# Mutating a minibinder against a bacterial GTP-binding protein

A histidine on one of the target's helices stands out at this site, with side chains from two binder helices gathered around it. The target is a GTP-binding protein from Pseudomonadota, possibly a single domain of it, and the binder is a three-helix design of 76 residues.

Target sequence: MNIEHHDLIHELPEHRERIHQLLTSNTHFSRLFDEYHQVTKEVERLEGLGMPVTDESISTMKGTRLKLKDELYAMIQHS

Starting binder: SSEAEYYERELRKLAKRATKVLEELEKKGGKSEELKREYSEILKKMAEYLEKAGDPPYSLKAQFEILLEYGEKISQ

Structure prediction before any mutation:
Amino acid sequence: MNIEHHDLIHELPEHRERIHQLLTSNTHFSRLFDEYHQVTKEVERLEGLGMPVTDESISTMKGTRLKLKDELYAMIQHS
Amino acid sequence: SSEAEYYERELRKLAKRATKVLEELEKKGGKSEELKREYSEILKKMAEYLEKAGDPPYSLKAQFEILLEYGEKISQ
Repeated sequence: MNIEHHDLIHELPEHRERIHQLLTSNTHFSRLFDEYHQVTKEVERLEGLGMPVTDESISTMKGTRLKLKDELYAMIQHS
Repeated sequence: SSEAEYYERELRKLAKRATKVLEELEKKGGKSEELKREYSEILKKMAEYLEKAGDPPYSLKAQFEILLEYGEKISQ
């Protein structure tokens, strides 16, 4: 079943061991992980209310979400 | 606020402890009943503290989910 998930442990199941290591040992990663989850929930809430994709607030939050994901992914892949 | 902060800090300590127990279990090929029991006790305490924290950060819930999955793999 293809369930769309917007948090990293479900988006990146192949990286769960590395994510676990980082959540356990790296406070900066944990803070960004939580920020990603929070902004993702807020975007999903607003989209569920039918807010247009051209709304500046949604567009800004999607940009923030993308920047957070890129930063988190870089940390996941860094050895 | 300070009560939730206390449980959140204790959860982080428990997660680190659980991770160390898993590492020790791997070194013993998964064959230590004492370490398996310790791991189970840590997870029970984490579940209790997650409930007492009220609305803990998602990172702590995610850590627990992952650790719980590991526990299922090592149970017999």

The histidine is target H20. Binder helix 3 supplies most of the interface, running from target F33, D34 and H37 past I9 to R16 and H20. All structures and binding outcomes here are computational predictions, and none has been measured. Each candidate mutates the best design so far, so mutated residues belong to the binder and their contact partners to the target.

## K16T/S59M/I66L/E69K

Binder K16 grazes T24, S59 touches F33 and hydrogen-bonds to D34, I66 rests on H20, and E69 forms a salt bridge with target R16. The candidate is predicted to perform far worse than the starting design. No reliable pose emerges, though a lysine facing R16 plausibly turns attraction into repulsion.

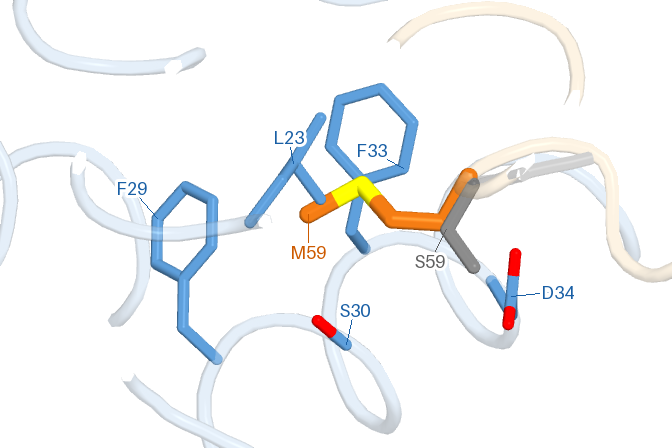
S59M overlaid on the earlier pose, with the old side chain gray, the new one orange, and target L23, F29, S30, F33 and D34 blue. Dashes in these pictures mark polar contacts in a single prediction; a bond that most other predictions lack is treated as absent in the text.

## K16E/Y58V/Q63H

Binder K16 lies at the edge of T24. On helix 3, Y58 hydrogen-bonds to D7 and lies against F33 and H37, while Q63 meets L23 and T24. Predicted affinity sinks below that of the starting design. V58 keeps H37 and a backbone bond to D34 but loses D7 and F33, and E16 has no lasting partner. These losses may outweigh the hydrogen bonds from H63 to H20 and T24.

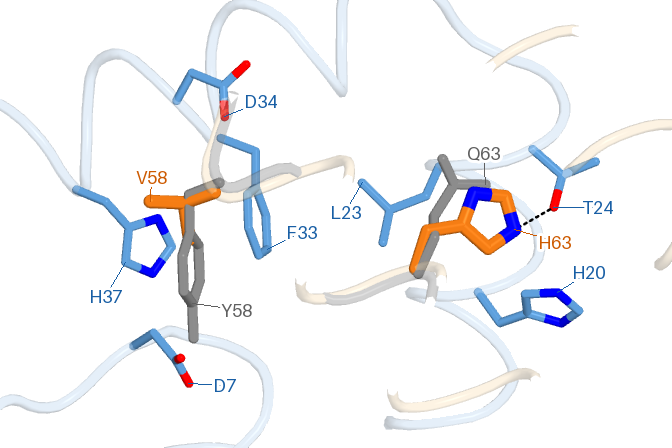
Y58V and Q63H with target D7, H20, L23, T24, F33, D34 and H37.

## Y58F/S59G/A62P/E69N

Binder Y58, S59 and A62 surround F33, and E69 pairs with R16. The computed strength of binding shrinks sharply, leaving no dependable pose. Glycine and proline may destabilize the start of helix 3, and asparagine cannot form the salt bridge.

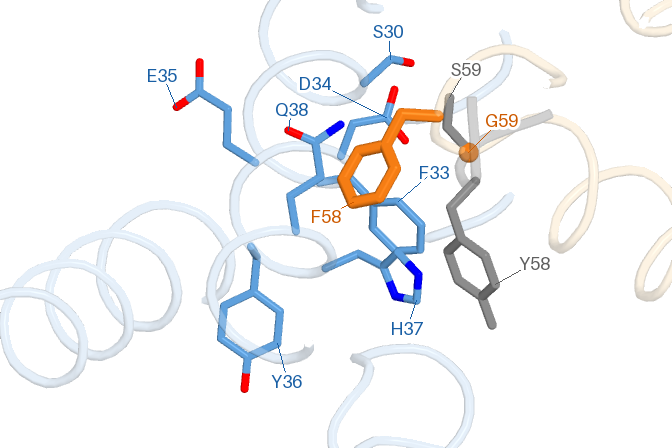
Y58F and S59G overlaid on the earlier pose, near target F33, D34 and H37.

## Y58Q/A62L/I66D

Binder Y58 spans D7, F33 and H37, A62 nestles against I9 and F33, and I66 contacts H20. The prediction is a far poorer binder, with uncertain placement. Leucine may be too large for the alanine's space, and aspartate puts a charge where a hydrophobic contact was.

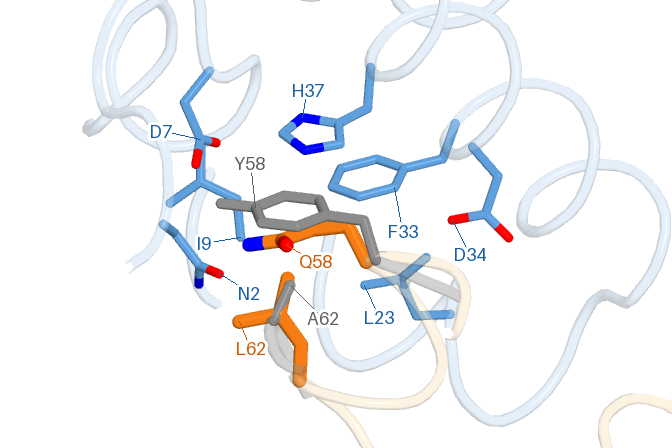
Y58Q and A62L with target D7, I9, F33 and H37.

## E65I/I66D/L67M/Y70V

Binder E65 touches I9 and pairs with R16, while I66, L67 and Y70 cluster around H20. This set is expected to be a major setback. No clear pose is found, perhaps because it removes a salt bridge and remodels the packing around H20 at once.

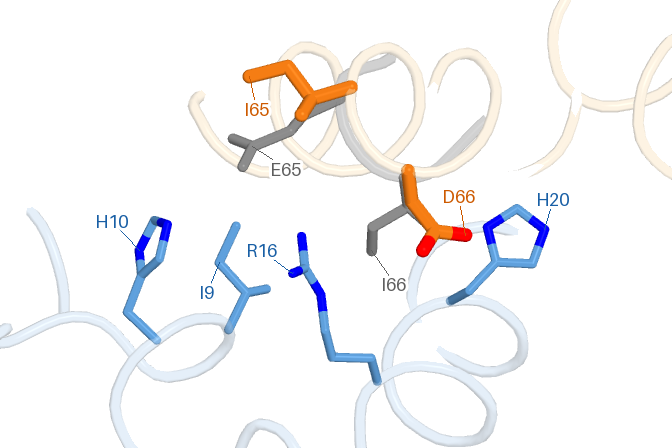
I66D and E65I overlaid on the earlier pose, with target I9, H10, R16 and H20.

## P57Y

Binder P57, in the loop before helix 3, only brushes D34. The candidate is predicted to perform on par with the starting design and is not kept. Tyrosine also just brushes D34, so its ring seems to add little. Neighboring Y58 loses target D7 and picks up Q38.

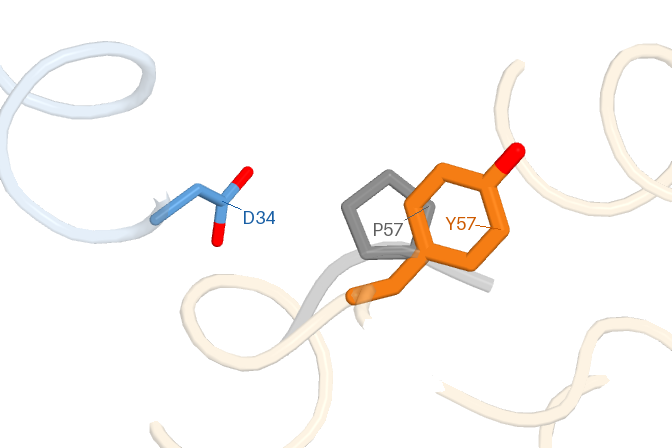
P57Y beside target D34.

## Y58L/A62M/E65Y

Binder Y58 and A62 share F33, A62 and E65 share I9, and E65 also pairs with R16. Modelled affinity falls far below that of the starting design. Without a trustworthy pose, crowding at position 62 and the lost charge at 65 are only possible explanations.

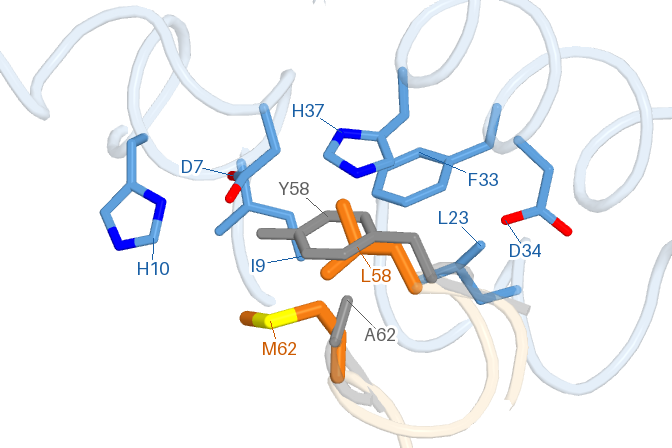
Y58L and A62M with target D7, I9, F33 and H37.

## A62P/E65R/I66F

In the middle of helix 3, A62 contacts I9 and F33, E65 pairs with R16, and I66 leans on H20. Predicted binding weakens greatly, and the pose is unresolved. Proline probably distorts the helix, while arginine may repel target R16.

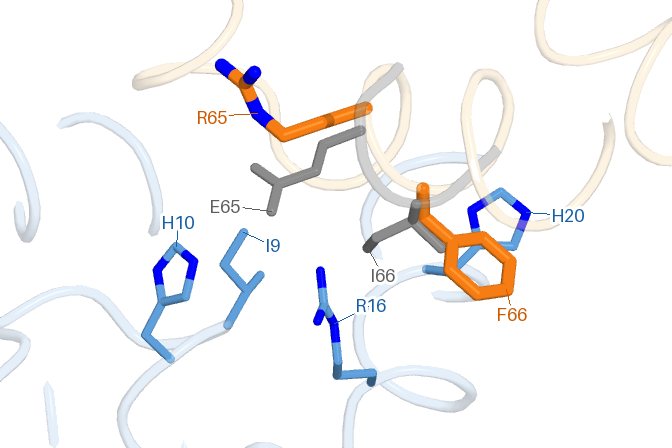
I66F and E65R overlaid on the earlier pose, with target I9, H10, R16 and H20.

## Y58E/S59I/E69W

Binder Y58 and S59 engage F33 and D34, and E69 holds R16 further along. This is likely a much poorer binder in the model, which cannot place it reliably. Glutamate near acidic D7 and D34 may be unfavorable, as may losing the serine hydroxyl and the E69 salt bridge.

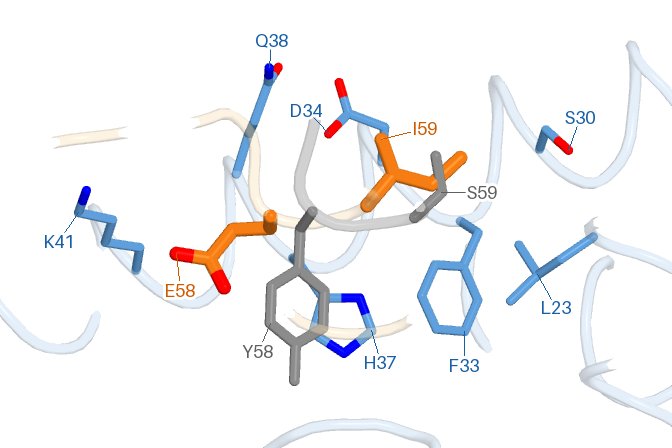
Y58E and S59I with target F33, D34, H37 and K41.

## Y58L

Only Y58 changes, the binder residue that touches D7, F33 and H37. The mutation is a predicted setback. Like valine earlier, leucine retains H37 and the backbone bond to D34 but loses D7 and F33, and either loss could account for the result.

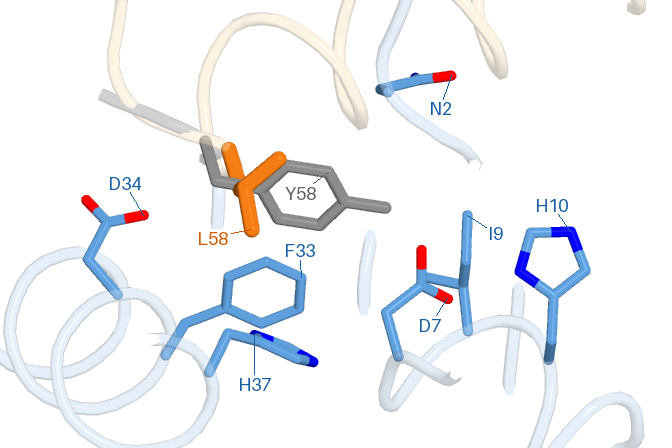
Y58L with target D7, F33, D34 and H37.

## Y58A

The same tyrosine, with its contacts to D7, F33 and H37, is cut back to a methyl group. The candidate is predicted to perform better than the starting design, and Y58A is carried forward.

A58 touches both F33 and H37 and keeps the backbone bond to D34, although binder S59 slips off F33. The hydrogen bond to D7 thus appears dispensable. Alanine may let the helix settle closely against the target, whereas branched leucine and valine miss F33 and tyrosine reaches it with much more bulk.

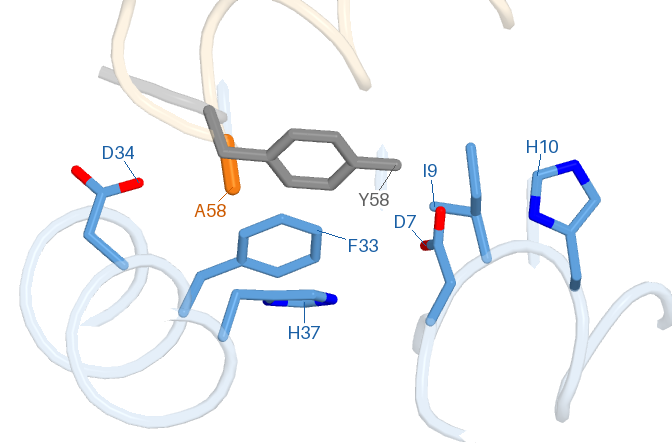
Y58A with target D7, F33, D34 and H37.

## E65R/I66S/E69D/Y70F

Binder E65 and E69 both pair with R16, E65 also bonds to H10, and I66 and Y70 flank H20. Expected affinity drops far below that of the best design so far. There is no convincing pose, but charge reversal near R16 and a polar residue at 66 are plausible causes.

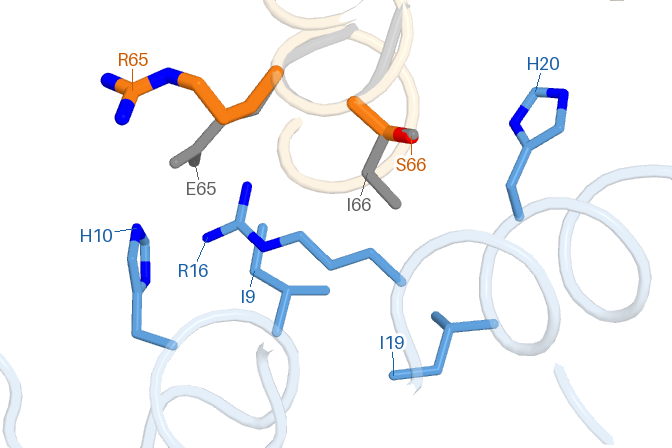
E65R and I66S overlaid on the earlier pose, with target I9, H10, R16, I19 and H20.

## T19D/K44Q/Q63M

Binder T19 on helix 1 hydrogen-bonds to H20, K44 on helix 2 has no regular partner, and Q63 touches L23 and bonds to T24. Computed binding strength holds about level, so the candidate is set aside. D19 preserves the H20 bond, Q44 stays uninvolved, and M63 lies against L23 and T24, perhaps an even trade of hydrogen bonding for packing.

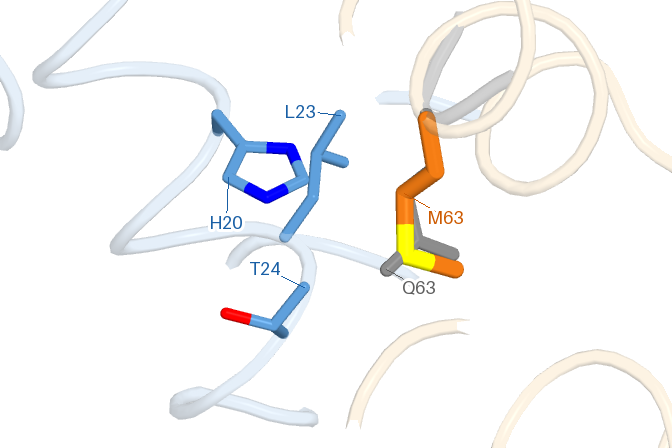
Q63M with target H20, L23 and T24.

## K16Q/S40A/I74A

Binder K16 skims T24, while S40 on helix 2 and I74 on helix 3 make no persistent target contact. The result is a poorer predicted binder than the best design so far. None of the new residues steadily engages the target, and binder D55 gains a salt bridge to K41. The contacts do not explain the decline.

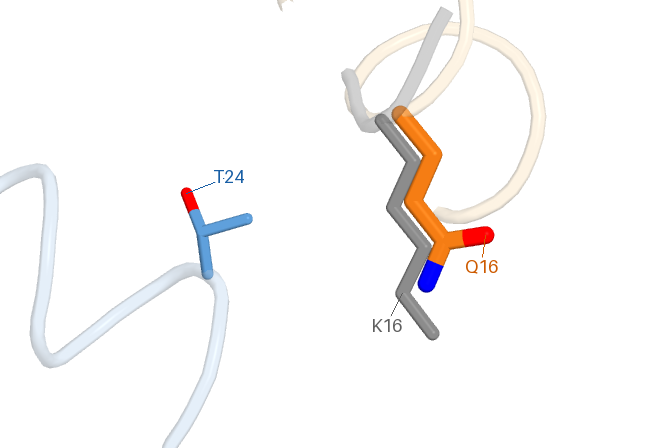
K16Q beside target T24.

## E26R/Q63M/Y70M

Binder E26 on helix 1 has no stable partner, Q63 meets L23 and T24, and Y70 rests on H20. The combination is a predicted improvement and becomes the best design so far.

R26 forms a salt bridge with target E17, M70 lies across E17 and H20, and M63 covers H20, L23 and T24. Binder I66 also reaches R16. A complementary charge and flexible hydrophobic packing around the histidine could both help, but no mutation is isolated here.

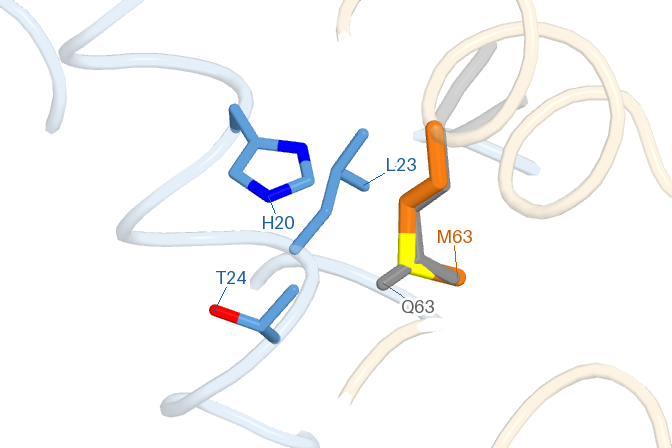
Q63M with target H20, L23 and T24.

## L11V/A15V/T19D/I74A

Of these binder residues only T19 regularly contacts the target, through its hydrogen bond to H20. The candidate is predicted to outperform the best design so far, and all four mutations are kept.

D19 maintains the bond, V15 lightly touches H20 and T24, and V11 and A74 have no steady partners. Aspartate may suit the histidine, but T19D also appears in a neutral candidate and I74A in a poorer one, so the source of the gain is unclear.

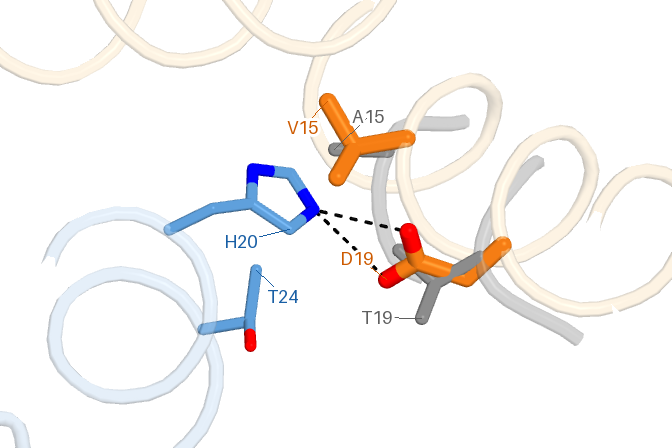
T19D and A15V with target H20 and T24.

## D55N/P57V/A62K

In the binder's loop, D55 now pairs with K41 and P57 grazes D34, while A62 on helix 3 sits against I9 and F33. Predicted affinity sinks far below that of the best design so far, with no reliable pose. Asparagine forfeits the salt bridge, and lysine probably fits poorly in a tight hydrophobic spot.

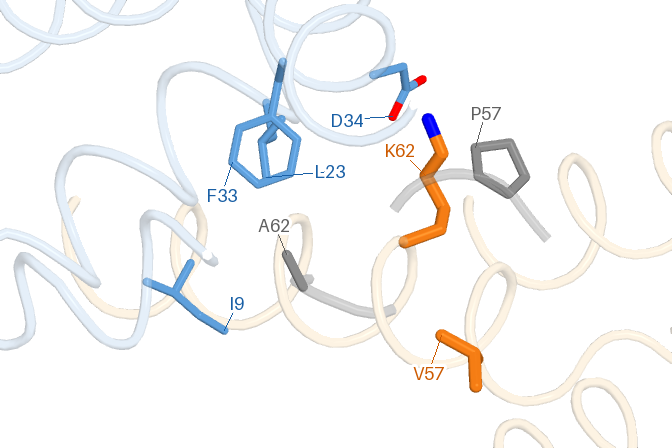
P57V and A62K overlaid on the earlier pose, with target I9, L23, F33 and D34.

## L11V/A15V/T19D/E26R/Y58A/Q63M/Y70M/I74A

The best design overall combines these retained mutations. Its interface is modelled with confidence, and it is predicted to bind far better than the starting design.

Final binder: SSEAEYYEREVRKLVKRADKVLEELRKKGGKSEELKREYSEILKKMAEYLEKAGDPPASLKAMFEILLEMGEKASQ

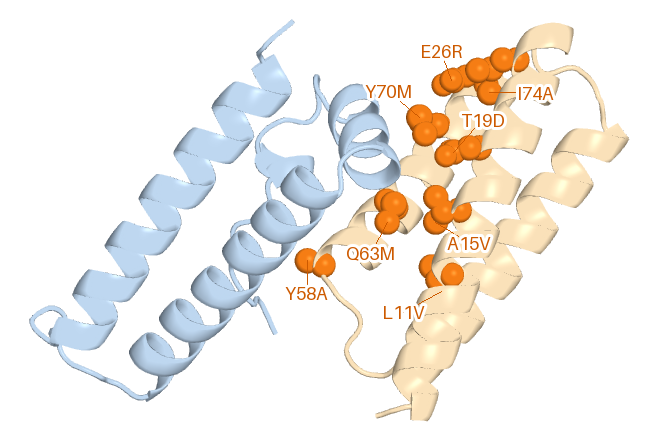
The final complex, with the target pale blue, the binder pale orange, and side chains that differ from the start as orange spheres.

## What this target wants from a binder

The predictions favor small side chains where helix 3 meets target I9, F33, D34 and H37: alanine at binder positions 58 and 62, and serine at 59 to hydrogen-bond with D34. Position 58 has the cleanest evidence, with alanine ahead of tyrosine and leucine behind it.

Around target H20, they favor hydrophobic binder residues M63, I66, L67 and M70, plus a hydrogen bond from D19. Polar contacts border this patch: binder E69 pairs with target R16, R26 with E17 and D55 with K41, while binder E65 touches I9 and bonds to H10.

The predictions argue against branched residues at 58, bulk at 59 or 62, proline or glycine early in helix 3, polar residues at 66, and positive charge at 65 or 69. Apart from Y58L, these warnings rest on combined mutations, so each individual penalty is an inference.